A nanobody against a bacterial thioredoxin family protein

One arginine on this bacterial thioredoxin family protein had the nanobody's attention from the start. It sat on a strand, with the binder's CDR3 loop pairing with its charge, hydrogen bonding to it and resting against its long side chain. The structures here are computed, and every verdict on binding is a prediction drawn from a modeled interface, with nothing measured.

The target: MPHIDDKGRRIMSVIRLLHTEGCHAYHEAFDEIEKALKEKGLPVRFEAVLITSEKEASEHKFFGSPAVQVNGQDVDPKAKMVTKYGASSCRPYFWKGKSYDYPPKEMILESLK

The starting nanobody: QVQLVESGGGLVQAGGSLTLSCVASGRTESILAMGWFRQAPGKEREFVAAINWIGGSTNYADSVKGRFTISRDDAKNTVYLQMNSLKPEETAVYYCAADNYYGDPFEVDTVDYWGQGTQVTVSS

The two are predicted to dock like this:
Amino acid sequence: MPHIDDKGRRIMSVIRLLHTEGCHAYHEAFDEIEKALKEKGLPVRFEAVLITSEKEASEHKFFGSPAVQVNGQDVDPKAKMVTKYGASSCRPYFWKGKSYDYPPKEMILESLK
Amino acid sequence: QVQLVESGGGLVQAGGSLTLSCVASGRTESILAMGWFRQAPGKEREFVAAINWIGGSTNYADSVKGRFTISRDDAKNTVYLQMNSLKPEETAVYYCAADNYYGDPFEVDTVDYWGQGTQVTVSS
Repeated sequence: MPHIDDKGRRIMSVIRLLHTEGCHAYHEAFDEIEKALKEKGLPVRFEAVLITSEKEASEHKFFGSPAVQVNGQDVDPKAKMVTKYGASSCRPYFWKGKSYDYPPKEMILESLK
Repeated sequence: QVQLVESGGGLVQAGGSLTLSCVASGRTESILAMGWFRQAPGKEREFVAAINWIGGSTNYADSVKGRFTISRDDAKNTVYLQMNSLKPEETAVYYCAADNYYGDPFEVDTVDYWGQGTQVTVSS
């Protein structure tokens, strides 16, 4: 279902890129988001969120940097199993037999469906 | 939470050139597009040019195509507007604009952040 943003614009999704200070894979995650948005072409609102405390991590359901959320849900299906949040600096991603330091474009695209 | 500061405006003879700059500061990591609008006395604010961070694509108003060029410097969060072959009717206040919205259009009602404007005056 489309959403309406604070300017009355129709959007399909809100995408958040969450990260800790100095996250080495931030730019790679941003590049993967760009690739996904270019492929989909749907209107979205983008937010970058810097996590600086354990409280902020809990509030955003953040458990490792970088994280990508679509409409508040982490793009990694394994995030459903996470029971502890924290301001951790690094987290691995696994997708179709490969590991990454950032969520690959295909993982993001699955969440934009 | 984003501030935009324009510079480079001034007085120029018809046929002359001018370069405008816009520096973004604050919470700039969410910006997906930057661009320029202008407003002549007694007229509505109108789109001039924009550049998207995604893909680097540019768009121009028909009236400026071929004469104006928008470019960016990622490292400085700065956008430039090179204006060549200026005409007296391009006298206006030029405003920098920024958006954290991916999708068309980049229009007056959908811009997230505005600068305070810089005057460009093109004399006959």

Numbering is sequential along each chain, not by an antibody scheme. The arginine was the target's R9, met by the binder's D99, Y101, T110 and D112. Nearby, binder residues N100 and Y102 paired backbone to backbone with the target strand carrying F46 and V44. From CDR1, L32 lay against the target's F30 and F46, while I54 in CDR2 rested on the helix bearing E34, L37 and K38.

The first round tried N52S in CDR2, which made for a far better predicted binder. Neither asparagine nor serine held a steady contact with the target. Elsewhere, the binder's G55 gained a backbone hydrogen bond to target E34, while N100 let go of R45 and Y102 stopped packing on V44. The smaller side chain may have let the loop settle differently against the helix. N52S was carried forward.

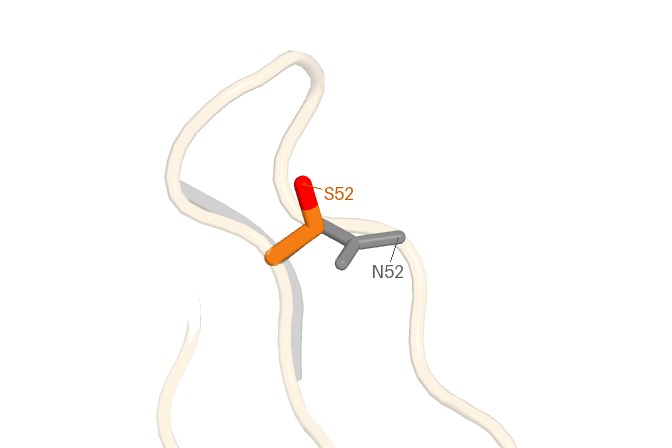
N52S, with no target residue near enough to draw; close-ups show old side chains in gray, new ones in orange and target residues in blue. These views use one predicted model apiece and draw its polar contacts as dashes; the description keeps to bonds found in a majority of the models.

Next came Y101F with D112Y, and the variant's modeled binding fell short of the best design so far. Losing the hydroxyl at 101 removed a hydrogen bond to the target's R10 backbone, though the ring now also touched V44 and R45. Y112 hydrogen bonded to target D6 and packed around it, but gave up the aspartate's salt bridges to R9 and R45. The added packing apparently did not repay the lost polar contacts.

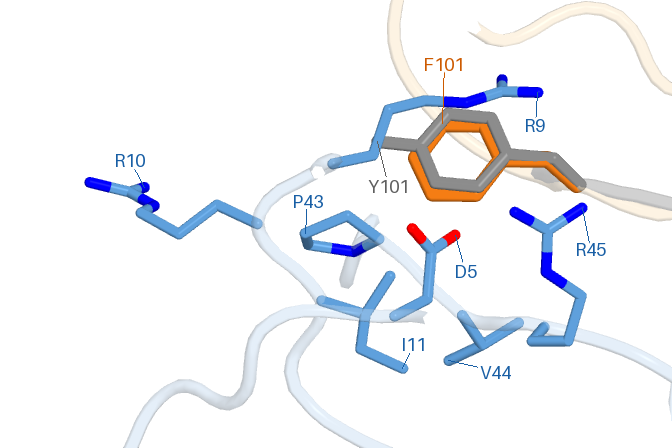
Y101F beside target residues R9, R10, I11, P43, V44 and R45.

The G55D and D99N variant was predicted to perform worse than the best design so far. D55 leaned on the target's K38 but lost glycine's backbone hydrogen bond to E34, itself an acid and an awkward neighbor for aspartate. Neutral N99 could not keep the salt bridge and only grazed R9. Either loss could have been responsible.

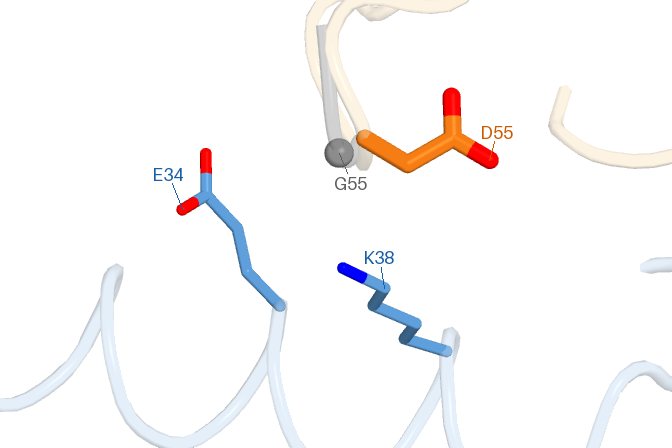
G55D beside target residues E34 and K38.

Y101F was then paired with T110D, and on this prediction binding would be much weaker. The variant had no reliable placement on the target. T110 had packed on the target's K7 and R9 and bonded to R9 through its backbone. Since Y101F had kept a pose with a different partner, suspicion fell on the aspartate, though it was never tested alone.

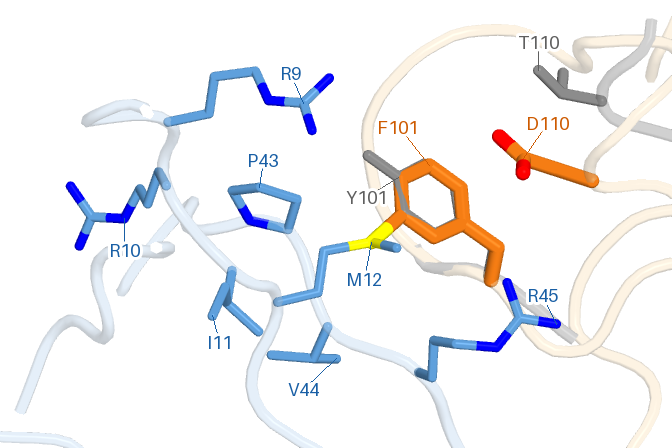
Y101F and T110D with target residues including R9, R10, I11 and R45.

With E29F and T110Y in place, the binder was expected to grip far more loosely than the best design so far. No dependable complex emerged. E29 had only skimmed the target around H19 and Y26, while T110 sat close against K7 and R9. A large ring may have crowded either spot.

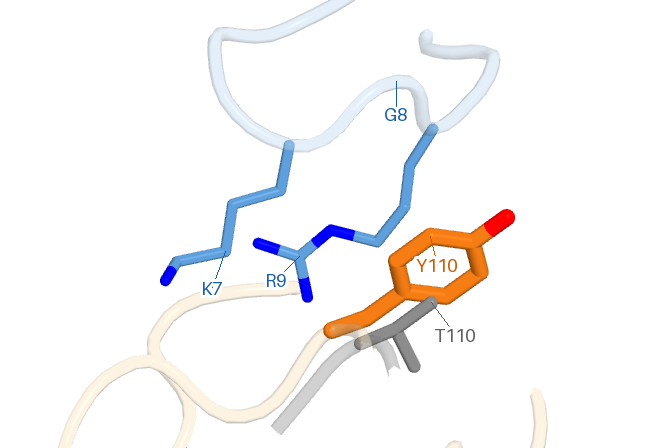
T110Y beside target residues K7, G8 and R9.

L32F, on its own, made for a far worse predicted binder. Leucine had nestled against the target's F30 and F46, and with phenylalanine the binder's position became uncertain. Both side chains are hydrophobic, so the trouble was probably shape: a rigid, wider ring need not fit where a leucine does.

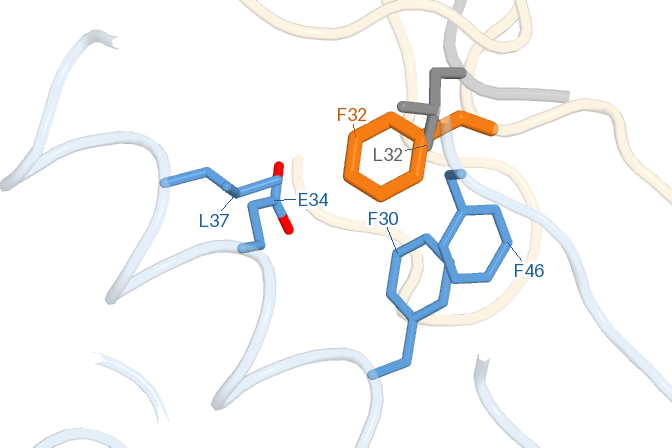
L32F among target residues F30, E34, L37 and F46.

For E29Q with L32S, computed binding lagged far behind the best design so far. Again there was no trustworthy pose. Glutamine removed a charge from a lightly engaged position, while small, polar serine offered little to cover the target's F30 and F46. The serine seemed the likelier cause, but the pair could not be separated.

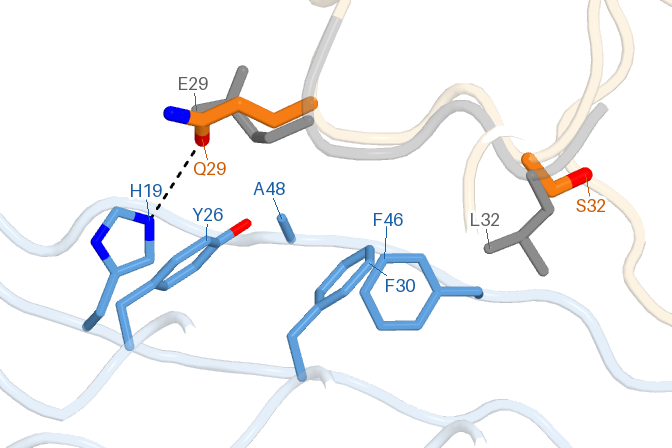
E29Q and L32S with target residues H19, Y26, F30, F46 and A48.

The Y101P and T110Y variant was predicted to perform far worse than the best design so far, and it lacked a credible pose. Y101 had spread across the target's R9, I11 and P43 and reached the R10 backbone. Proline has neither that reach nor a backbone NH, and the second mutation disturbed another contact with R9.

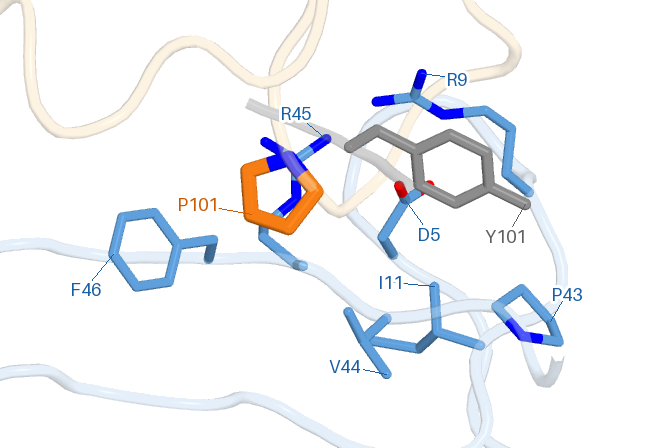
Y101P, laid onto the earlier design's pose, near target residues R9, I11, P43 and R45.

S30A and L32I together would, by the prediction, make binding much weaker. The complex could not be modeled with confidence. Alanine lacks the hydroxyl that S30 had offered to the target's A48 backbone. Isoleucine matches leucine in size but branches closer to the main chain, which may have spoiled the fit against F30 and F46.

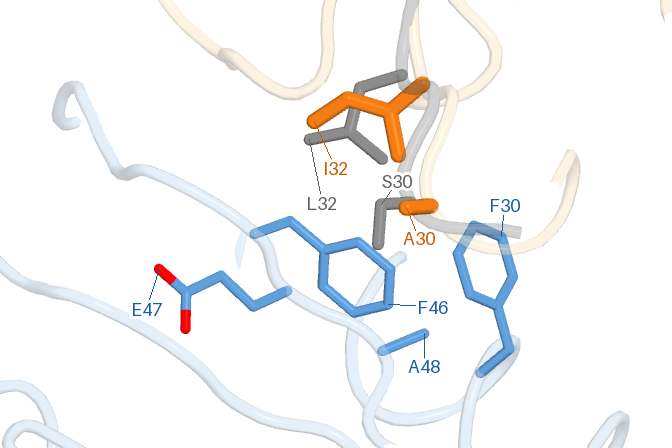
L32I and S30A with target residues F30, F46, E47 and A48.

Once N100Y and Y101D were made, the expected grip was far looser than that of the best design so far. No convincing arrangement was found. N100 had held the target's F46 through its backbone, which tyrosine could in principle also do. Aspartate at 101, however, put a short, charged group where a ring had covered I11 and P43, a plausible but unproven cause.

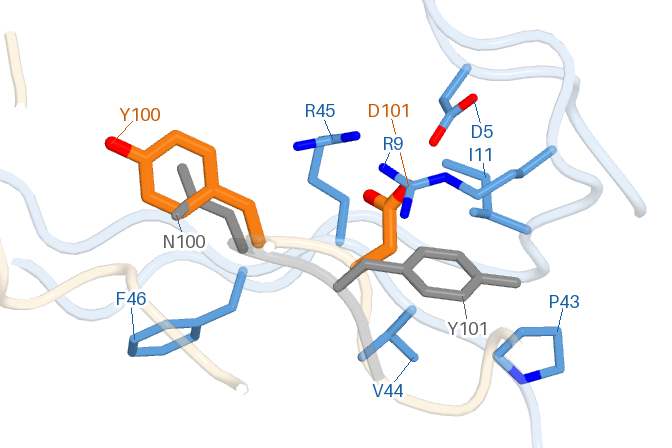
Y101D and N100Y, laid onto the earlier design's pose, near target residues R9, I11, P43, R45 and F46.

G103S with D109F, both in CDR3, made for a worse binder in the model. Serine turned a glancing touch on the target's P43 into packing, but F109 found no steady partner where aspartate had brushed K7. The binder's T110 also lost its K7 packing and its backbone bond to R9, and I54 left L37. New contacts from N100 to R45 and F46 apparently did not compensate.

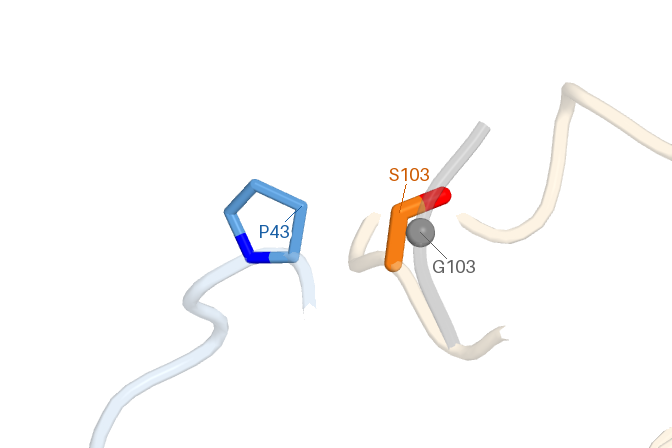
G103S beside target residue P43.

The next round combined N100F and F106M, and predicted binding surpassed the best design so far. F100 kept the backbone pairing with target F46, showing that it did not require asparagine. Position 106 had no steady target contact before or after, and T110 lost its backbone bond to R9. The contacts did not explain the gain or assign it to either mutation. Both were kept alongside N52S.

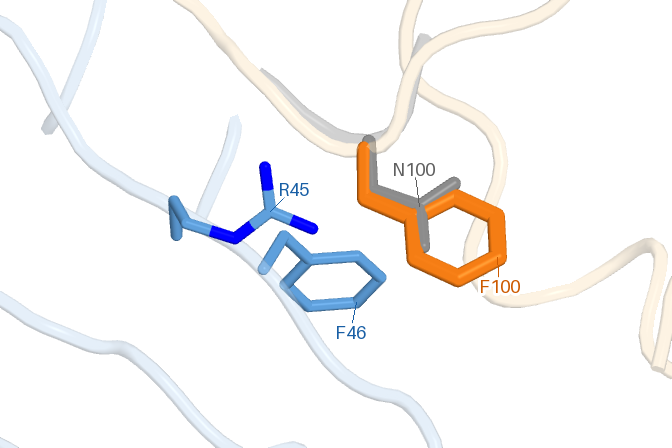
N100F beside target residues R45 and F46.

The D109N and D112Y variant was computed to perform far worse than the best design so far. Position 109 still only grazed the target's K7. Y112 hydrogen bonded to D5, D6 and R45 and packed on D6, K7 and R45, but the salt bridge to R45 was gone. Removing two acids beside a basic patch may have cost more than those new contacts returned.

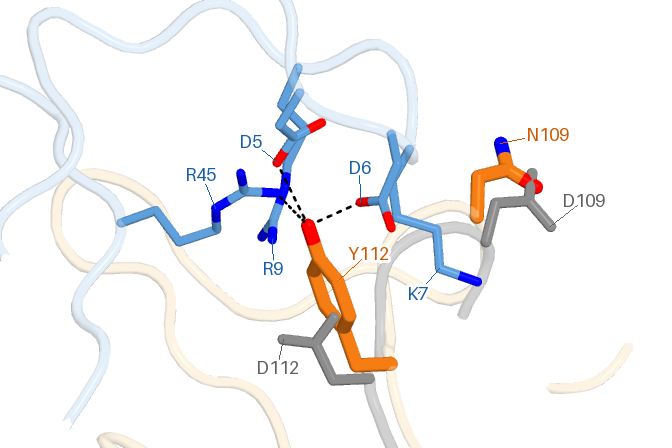
D112Y and D109N with target residues D5, D6, K7, R9 and R45.

R27N with Y102E would make binding stronger, on this prediction. Position 27 shifted from brushing the target's E47 to brushing A48. E102 kept the backbone pairing with V44 and packed on L42, giving up tyrosine's packing on L37, G41 and V44. Meanwhile the binder's E29 settled on Y26, and T110 regained its backbone bond to R9. Both mutations lowered the net charge, which might suit a site with several basic residues, though neither could be credited alone. Both were carried forward.

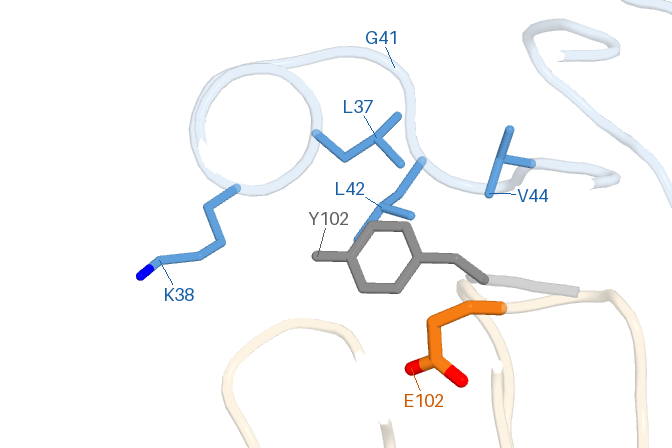
Y102E among target residues L37, K38, G41, L42 and V44.

With N27I, the binder was expected to hold on far more loosely than the best design so far, and its pose became unreliable. Asparagine had scarcely touched the target's A48, so lost contacts did not explain this. Arginine and asparagine are both polar, and a branched hydrophobe may have upset the shape of CDR1.

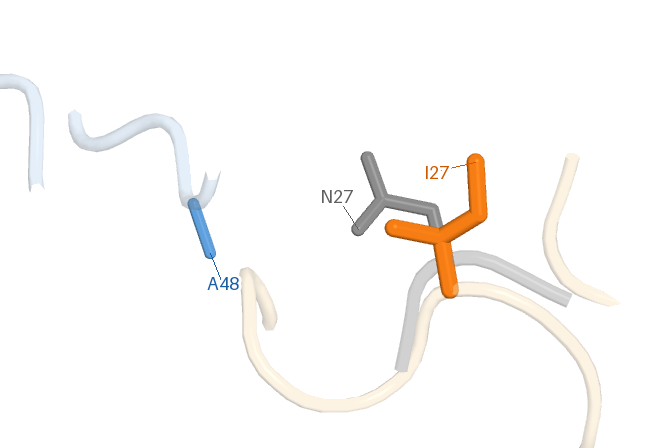
N27I beside target residue A48.

D112Q made for a far worse predicted binder, with no dependable pose. In the best design so far, this aspartate bridged the target's R9 and R45, despite sitting near the like charge of D6. Glutamine can hydrogen bond but is neutral and longer. Together with the tyrosine variants, this single mutation suggested that the negative charge mattered.

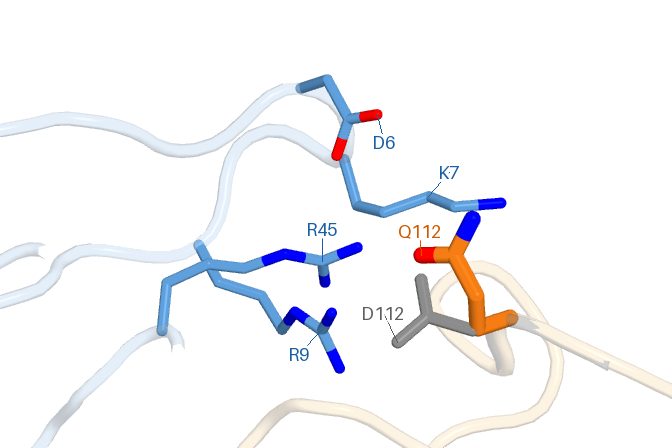
D112Q, laid onto the earlier design's pose, near target residues D6, K7, R9 and R45.

Modeled binding for E29A with L32W fell far below the best design so far, and the binder could not be placed with confidence. By now E29 hydrogen bonded to the target's H19 and packed on Y26, both beyond alanine's reach. Tryptophan also brought far more bulk to the spot against F30 and F46 where phenylalanine had already fared badly.

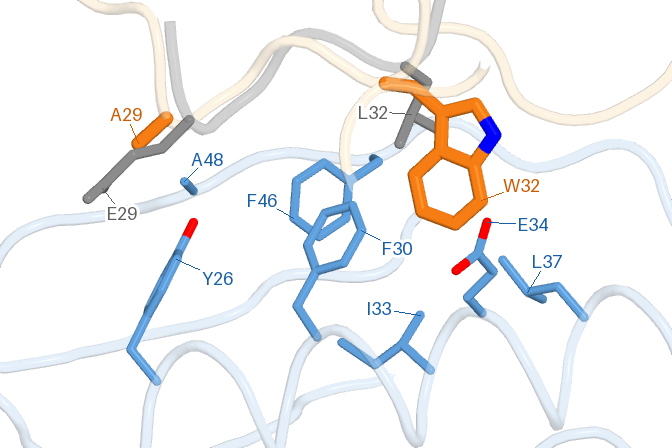
L32W and E29A with target residues including Y26, F30, L37, F46 and A48.

The best design overall carried R27N, N52S, N100F, Y102E and F106M. It had a confidently modeled interface and was predicted to bind far better than the starting nanobody.

Its sequence: QVQLVESGGGLVQAGGSLTLSCVASGNTESILAMGWFRQAPGKEREFVAAISWIGGSTNYADSVKGRFTISRDDAKNTVYLQMNSLKPEETAVYYCAADFYEGDPMEVDTVDYWGQGTQVTVSS

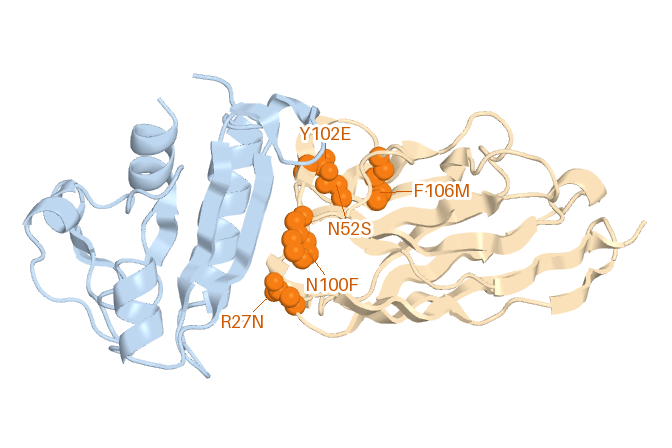
The final complex, with the target in pale blue, the binder in pale orange and side chains that differ from the start as orange spheres.

For this target, the predictions favor acids facing the arginines: binder D112 between R9 and R45, and D99 beside R9. They favor tyrosine at 101, covering R9, I11 and P43 while bonding to the R10 backbone, and a compact threonine at 110 against K7 and R9. Positions 100 and 102 pair with F46 and V44 through their backbones and accepted quite different side chains, ending as phenylalanine and glutamate.

In CDR1, the predictions favor leucine at 32 against the target's F30 and F46, flanked by E29 reaching H19 and Y26, S30 bonding to the A48 backbone, and a polar residue at 27. In CDR2, they favor serine at 52, with I54 and G55 meeting the helix around E34. The evidence is firmest at 27, 32, 52 and 112, where single mutations were tested. The changes to avoid are neutralizing D112, reshaping L32, putting isoleucine at 27 and, less certainly, replacing Y101 or T110, even when a larger side chain promises more contacts.